Biochemist: The target is a DUF551 domain-containing protein from Enterobacteriaceae, and the sequence may be one domain of it. The binder is an antibody Fv, a heavy and a light variable domain.
Target: MGWIKRSDHEPKHNQAVIVSDGTDVGVWRFRGFWPDHNGNGCSNQNSATELLREVSHWMPLPEPPTE
Starting binder: VH: QVQLLESGAELARPGASVKLSCKASGYTFRLYKMQWVRQRPGQGLEWIGAILPVIGRIRYSQKFKGKATLTADTSSSTASMQLSSLASEDSAVYYCARLDASEAYWGQGTSVTVSS VL: DIQMTQSPSSLSASLGGKVTITCKANQDNDKRVAWYQHKPGKGPRLLIYYASNLASGISSRFSGSGSGRDYSFSISNLEPEDAATYYCLQSYGGLRTFGGGTKLEIK
Which part of the target does the antibody sit on?

Structural biologist: A strand around Val25 to Val27, with Ile18 on another strand, and the loops beside them: Asp36 to Asn44, Ser47 to Arg53, and Leu61 to Pro64. It is a mixed surface, with acidic Asp24 and Glu50, basic Arg53, and greasy Val27, Leu51, Leu61 and Pro62. Residues are numbered sequentially along each chain. Every structure and outcome here is a model's prediction; none has been tested at the bench.

Biochemist: The starting antibody is the first template. The first trial changes light Ser91 to Asp, in CDR-L3. Ser91 has no steady contact with the target. If the variant were made, would it lose grip?

Structural biologist: Yes, its predicted grip would loosen badly, so the template stays as it is. The model can't place Asp91 reliably against the target. The likely reason is charge: an acid here would be near the target's own acids, Asp24 and Glu50.

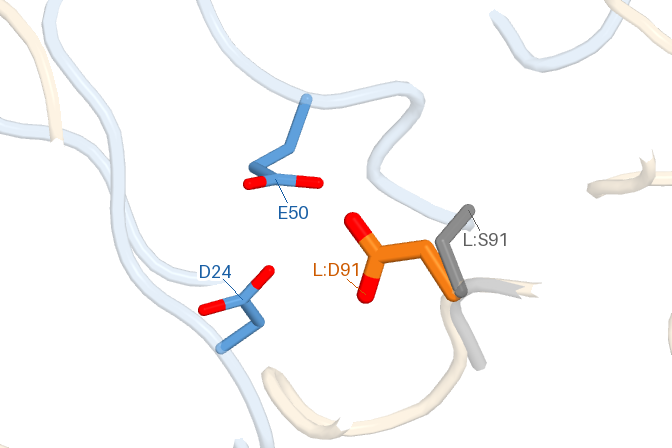
Close-up of light Ser91 to Asp, laid onto the earlier design's pose, with the old side chain gray, the new one orange, and the target's Asp24 and Glu50 blue. Each close-up shows one of several predicted models, with close polar atoms joined by dashes; the text counts only contacts that most of the models share.

Biochemist: The next trial makes three changes: heavy Ala101 to Ser in CDR-H3, light Asn29 to Asp in CDR-L1, and light Ser91 to Lys. Ala101 packs against the target's Cys42 and Leu51; the two light residues have no steady contact. What is your verdict: a help, a hindrance, or neither?

Structural biologist: A help, by prediction, and all three changes go into the template. Ser101 hydrogen-bonds to the backbone of Thr49 and still packs on Leu51. Asp29 forms a salt bridge with Arg53, and Lys91 forms one with Asp24 while lying against Glu50. Light Tyr92 loses its contacts with Arg53. The new opposite-charge pairs probably contribute, but the trial can't divide the credit.

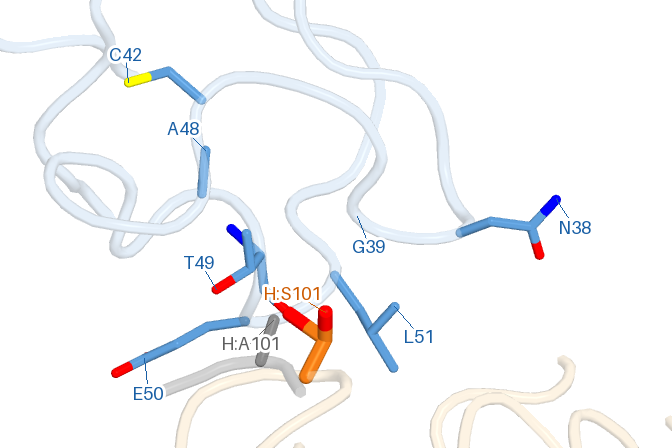
Close-up of heavy Ala101 to Ser, with the target's Asn38, Gly39, Cys42, Ala48, Thr49, Glu50 and Leu51.

Biochemist: Now light Tyr50 to Glu in CDR-L2, with light Gly93 to Arg and Gly94 to Tyr in CDR-L3. Tyr50 packs on the target's His37, Asn38 and Leu51, while the glycines only graze Thr23 and Asp24. Does this damage binding?

Structural biologist: It does; predicted binding suffers heavily, and the template is unchanged. None of the three new side chains gets a dependable position. Bulk in place of two glycines close to the target may well cause crowding, but the trial can't single out one change.

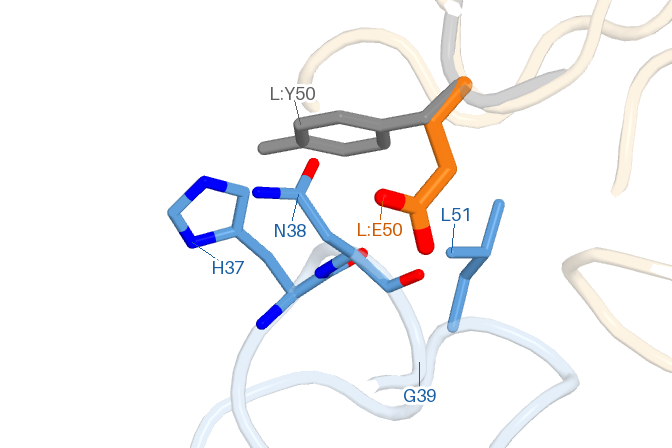
Close-up of light Tyr50 to Glu, laid onto the earlier design's pose, with the target's His37, Asn38, Gly39 and Leu51.

Biochemist: Next, heavy Val54 to Ile, in CDR-H2. Val54 packs on the target's Pro62. In what direction, if any, would that move binding?

Structural biologist: No clear direction; predicted binding stays put, and so does the template. Ile54 reaches Leu61 as well as Pro62, but heavy Arg30 loses its packing on Pro64 and heavy Leu31 its packing on Leu61. The gain and losses may roughly cancel.

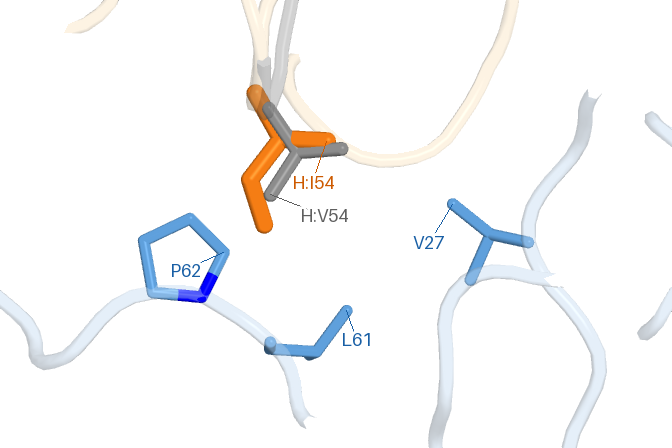
Close-up of heavy Val54 to Ile, with the target's Val27, Leu61 and Pro62.

Biochemist: Heavy Leu52 to Ile, also in CDR-H2, is a swap between side chains of equal size. Leu52 makes only light contact with the target's Val25 and Val27. Would the variant lose grip?

Structural biologist: Yes, and by a wide margin in the prediction; Leu52 stays in the template. Yet Ile52 packs on Val25, and light Tyr50 gains a hydrogen bond to Asn38. The contacts don't explain the drop.

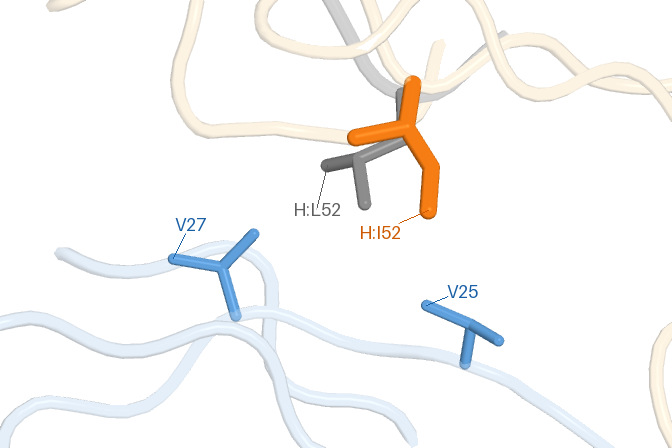
Close-up of heavy Leu52 to Ile, with the target's Val25 and Val27.

Biochemist: Heavy Lys33 to Glu, in CDR-H1. Lys33 forms salt bridges with the target's Asp24 and Glu50, packs on Glu50, and hydrogen-bonds to the backbone of Val25. A help, a hindrance, or neither?

Structural biologist: A severe hindrance, as modelled, so Lys33 stays. Glu33 has no trustworthy placement. Reversing the charge would replace two attractions with repulsion from the same two acids, which probably accounts for the loss.

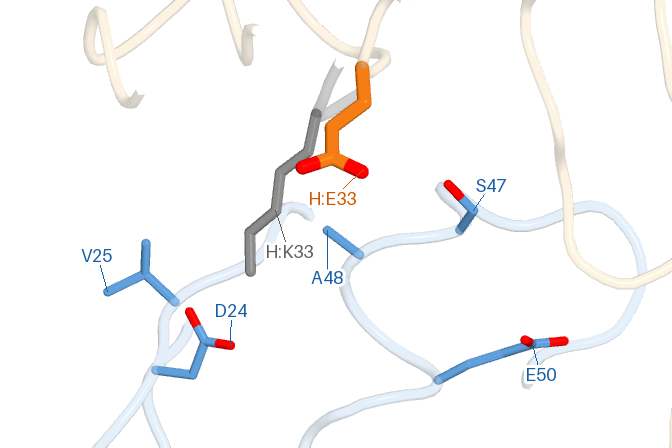
Close-up of heavy Lys33 to Glu, with the target's Asp24, Val25, Ser47, Ala48 and Glu50.

Biochemist: Three together: heavy Arg57 to Asn in CDR-H2, heavy Leu99 to Met in CDR-H3, and light Tyr50 to Leu. In the template, Arg57 packs on the target's Val25, Leu99 brushes Glu50, and Tyr50 packs on His37, Asn38 and Leu51. Is binding damaged?

Structural biologist: It isn't; predicted binding is about level, and the template keeps its residues. Asn57 still packs on Val25, Met99 still brushes Glu50, and Leu50 keeps only Leu51. Heavy Leu52 gains packing on Gly26, while Lys33 loses its packing on Glu50. Much of the contact survives, which may be why little moves.

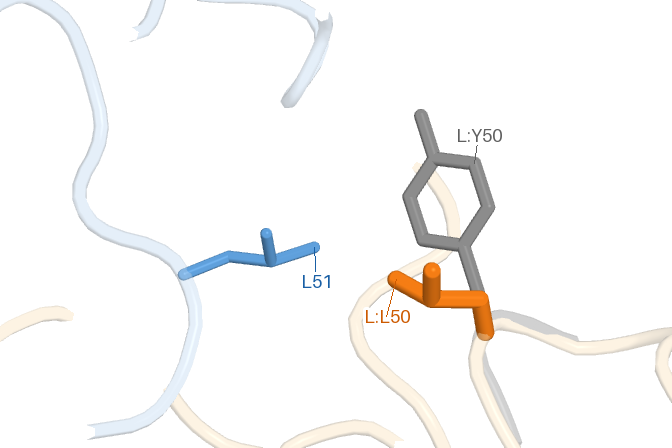
Close-up of light Tyr50 to Leu, with the old binder laid onto the new pose and the target's Leu51.

Biochemist: Light Tyr50 to Arg, then, on its own. The tyrosine has the same three neighbors: His37, Asn38 and Leu51. Which way would binding move?

Structural biologist: Neither way to speak of, according to the model, and Tyr50 remains. Arg50 makes only slight contact with Gly39, Cys42 and Leu51. The tyrosine's packing seems to add little that the rest of the interface can't cover.

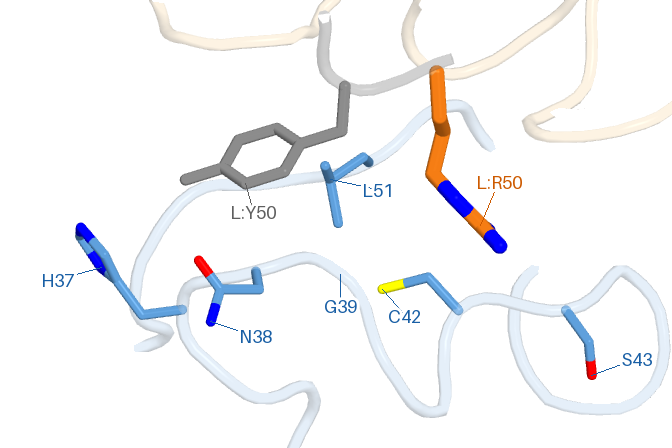
Close-up of light Tyr50 to Arg, with the target's His37, Asn38, Gly39, Cys42, Ser43 and Leu51.

Biochemist: Back to heavy Leu52, this time to Tyr. The leucine still just skims the target's Val25 and Val27. Would its grip loosen?

Structural biologist: Yes, greatly, in the prediction, and the template holds. The model finds no settled position for Tyr52. A larger aromatic ring may simply not fit here.

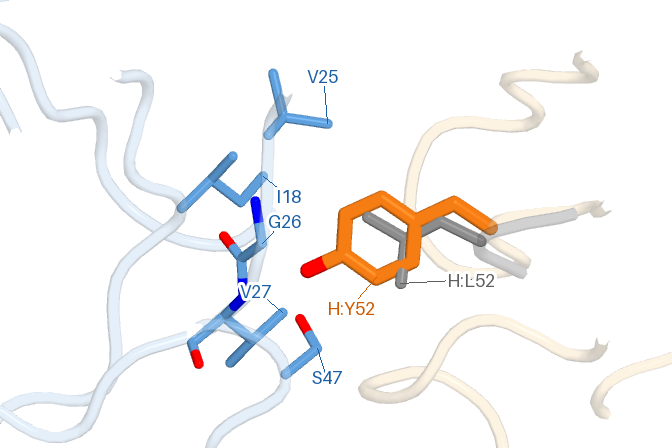
Close-up of heavy Leu52 to Tyr, laid onto the earlier design's pose, with the target's Ile18, Val25, Gly26, Val27 and Ser47.

Biochemist: Light Asn53 to Leu, in CDR-L2. Asn53 has no steady contact with the target. Your verdict?

Structural biologist: Neither help nor hindrance is expected, and the template doesn't change. Leu53 has no steady contact either, so a flat result is unsurprising.

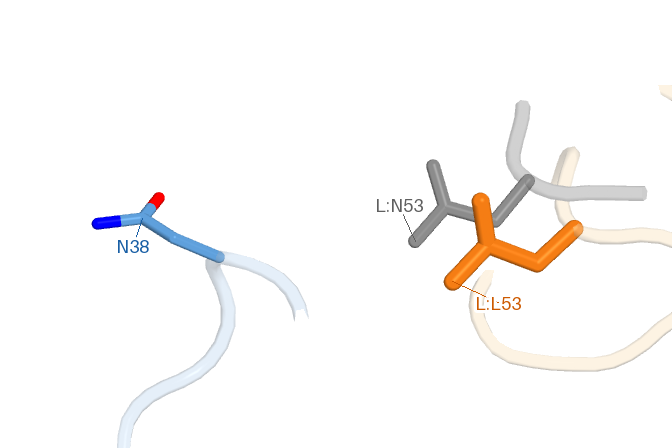
Close-up of light Asn53 to Leu, with the target's Asn38.

Biochemist: Three heavy-chain changes: Leu31 to Val in CDR-H1, with Leu52 to Ala and Val54 to Ile in CDR-H2. Leu31 packs on the target's Val27 and Leu61, Leu52 grazes Val25 and Val27, and Val54 packs on Pro62. Does the set damage binding?

Structural biologist: It does, and the predicted loss is large; none is kept. All three new side chains lack a reliable pose. Val54 to Ile was neutral alone, so suspicion falls on the two trimmed leucines, which probably cover less greasy surface. The trial doesn't separate them.

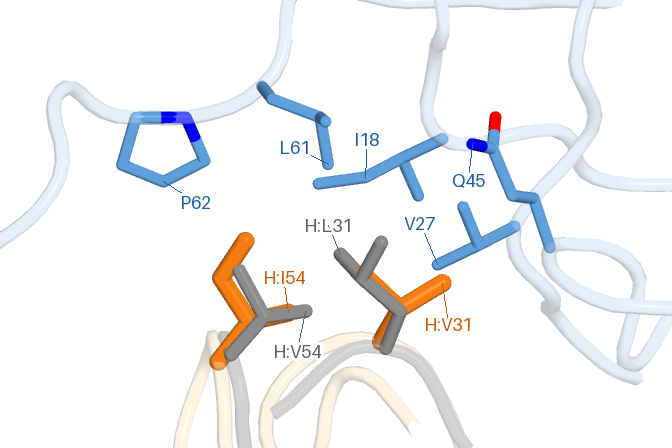
Close-up of heavy Leu31 to Val and Val54 to Ile, laid onto the earlier design's pose, with the target's Ile18, Val27, Gln45, Leu61 and Pro62.

Biochemist: Another set: heavy Arg30 to Lys in CDR-H1, heavy Ser101 to Leu in CDR-H3, and light Tyr49 to His in the framework. Arg30 packs on the target's Pro64, Ser101 hydrogen-bonds to the backbone of Thr49 and packs on Leu51, and Tyr49 has no steady contact. In what direction does binding go?

Structural biologist: Sharply downward, by prediction, so the template stands. Leu101 still packs on Leu51, but Lys30 and His49 have no steady contact. The whole pose shifts, and light Arg32 loses its hydrogen bond to the backbone of Leu52. The contacts don't show which change is responsible.

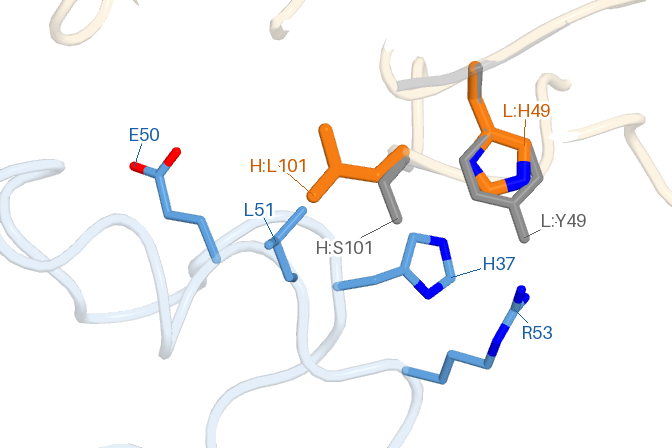
Close-up of heavy Ser101 to Leu and light Tyr49 to His, with the old binder laid onto the new pose and the target's His37, Glu50, Leu51 and Arg53.

Biochemist: Heavy Arg57 to Tyr, in CDR-H2. The arginine packs on the target's Val25, beside Asp24. If this were made, would it lose grip?

Structural biologist: No, its grip is predicted to tighten, and Tyr57 joins the template. It keeps the packing on Val25 and adds hydrogen bonds to Asp24 and to the backbone of Val25. Heavy Leu52 now packs on Gly26 and Val27, and light Arg32 gains a hydrogen bond to the backbone of Asp36. Tyrosine probably suits the spot because it offers both a ring and a polar hydroxyl.

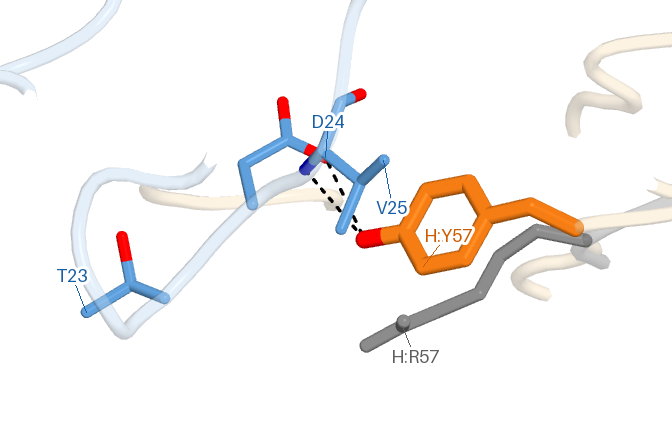
Close-up of heavy Arg57 to Tyr, with the target's Thr23, Asp24 and Val25.

Biochemist: With that template, heavy Gln35 to Leu, in CDR-H1. Gln35 hydrogen-bonds to the target's Glu50. A help, a hindrance, or neither?

Structural biologist: Neither, really, in the model's view; Gln35 stays. Leu35 just touches Glu50. Light Gly94 gains a backbone-to-backbone hydrogen bond with Thr23, while light Arg32 loses its bond to Asp36. Glu50 still has basic partners, which may soften the loss.

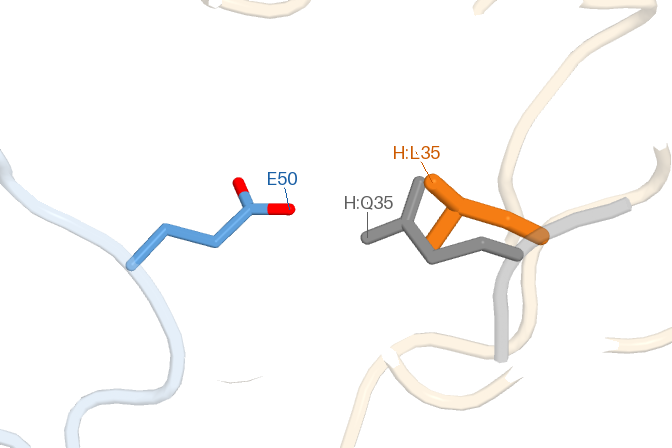
Close-up of heavy Gln35 to Leu, with the target's Glu50.

Biochemist: Heavy Ser101 to Ile. Ser101 now hydrogen-bonds to the backbone of the target's Cys42 and packs on Cys42, Glu50 and Leu51. Is binding damaged?

Structural biologist: No, it is predicted to be stable, and the serine stays. Ile101 packs more widely, adding Ala48 and Thr49, and light Gly94 again bonds to Thr23. Against that, the serine's hydrogen bond goes, as do light Arg32's to Asp36, light Tyr50's to Gly39, and light Tyr49's packing on Cys42. Greasy contact may be making up for lost polar contact.

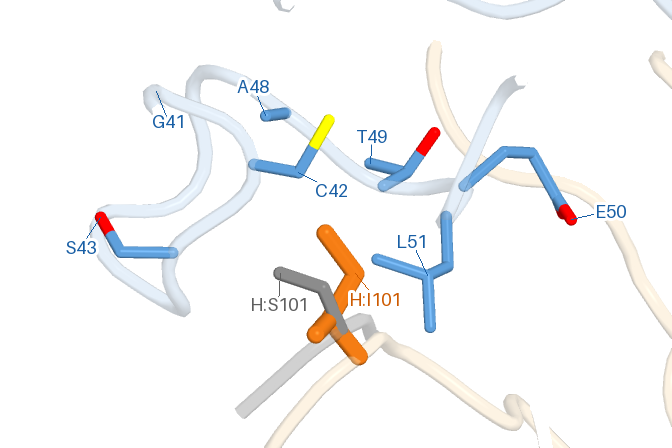
Close-up of heavy Ser101 to Ile, with the target's Gly41, Cys42, Ser43, Ala48, Thr49, Glu50 and Leu51.

Biochemist: And heavy Ser101 to Ala, which starts from the same serine contacts with Cys42, Glu50 and Leu51? Which way does that go?

Structural biologist: It stays about where it was, by prediction, and so does the template. Ala101 packs on Cys42 and Leu51 without the hydrogen bond, and light Arg32 again loses Asp36. The serine's bond is apparently worth little by itself.

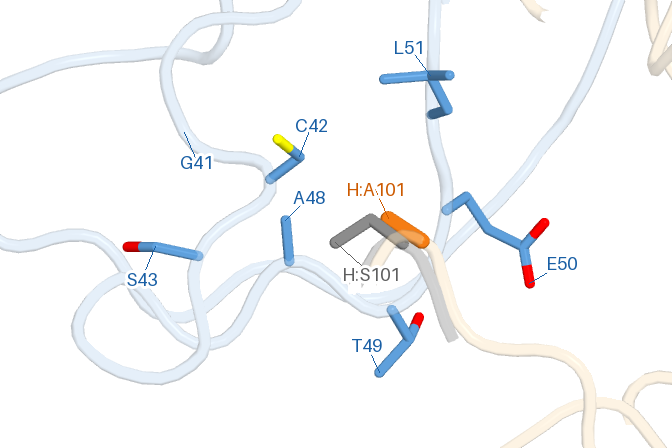
Close-up of heavy Ser101 to Ala, with the target's Gly41, Cys42, Ser43, Ala48, Thr49, Glu50 and Leu51.

Biochemist: Light Tyr50 to Leu, now alone. The tyrosine hydrogen-bonds to the backbone of the target's Asn38 and Gly39 and packs on both and on Leu51. Would the variant lose grip?

Structural biologist: No, its predicted grip stays much the same, and Tyr50 is retained. Leu50 packs only on Leu51. Light Gly94 gains its bond to Thr23, while light Arg32 loses Asp36 and light Tyr49 loses Cys42. The packing on Leu51 that remains may be enough.

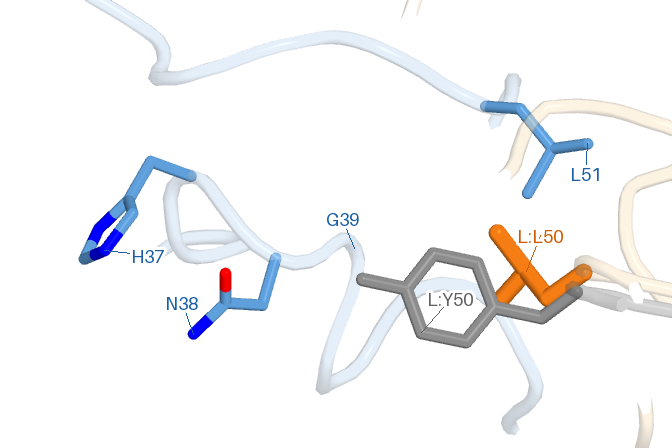
Close-up of light Tyr50 to Leu, with the target's His37, Asn38, Gly39 and Leu51.

Biochemist: So which design ends up best?

Structural biologist: The template with heavy Ala101 to Ser and Arg57 to Tyr, and light Asn29 to Asp and Ser91 to Lys. It is predicted to bind far better than the starting antibody, though the model is only moderately confident in its interface.
Best design: VH: QVQLLESGAELARPGASVKLSCKASGYTFRLYKMQWVRQRPGQGLEWIGAILPVIGYIRYSQKFKGKATLTADTSSSTASMQLSSLASEDSAVYYCARLDSSEAYWGQGTSVTVSS VL: DIQMTQSPSSLSASLGGKVTITCKANQDDDKRVAWYQHKPGKGPRLLIYYASNLASGISSRFSGSGSGRDYSFSISNLEPEDAATYYCLQKYGGLRTFGGGTKLEIK

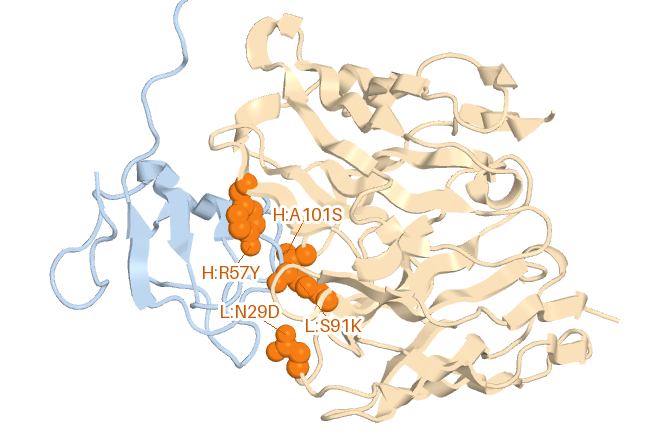
The whole final complex, with the target pale blue, the binder pale orange, and the side chains that differ from the start as orange spheres.

Biochemist: What does this target want from a binder?

Structural biologist: The predictions favor positive charge facing Asp24 and Glu50. Heavy Lys33 does that job, and Glu there is strongly disfavored. At light 91, Asp is disfavored, while Lys arrived in a set that helped. Light Arg96 also pairs with Glu50, though it was never varied.

At heavy 57, they favor tyrosine, the clearest single gain. Heavy 52 should stay leucine: Ile and Tyr each fail alone, and Ala fails in a set. Heavy 54 accepts Val or Ile against Pro62. Heavy Leu31 covers Val27 and Leu61, but its trimming was tested only in company.

Some positions are forgiving. Light 50 takes Tyr, Arg or Leu; Glu failed there only alongside two other changes. Heavy 101 takes Ser, Ala or Ile, and Leu failed only in a set. Heavy 35 tolerates Leu.

On the light chain, Asp29 pairs with Arg53, but its share of the gain is unknown. Arg32 holds several loop backbones and was never varied. Keeping Gly93 and Gly94 small looks prudent, though they were replaced only together, along with Tyr50.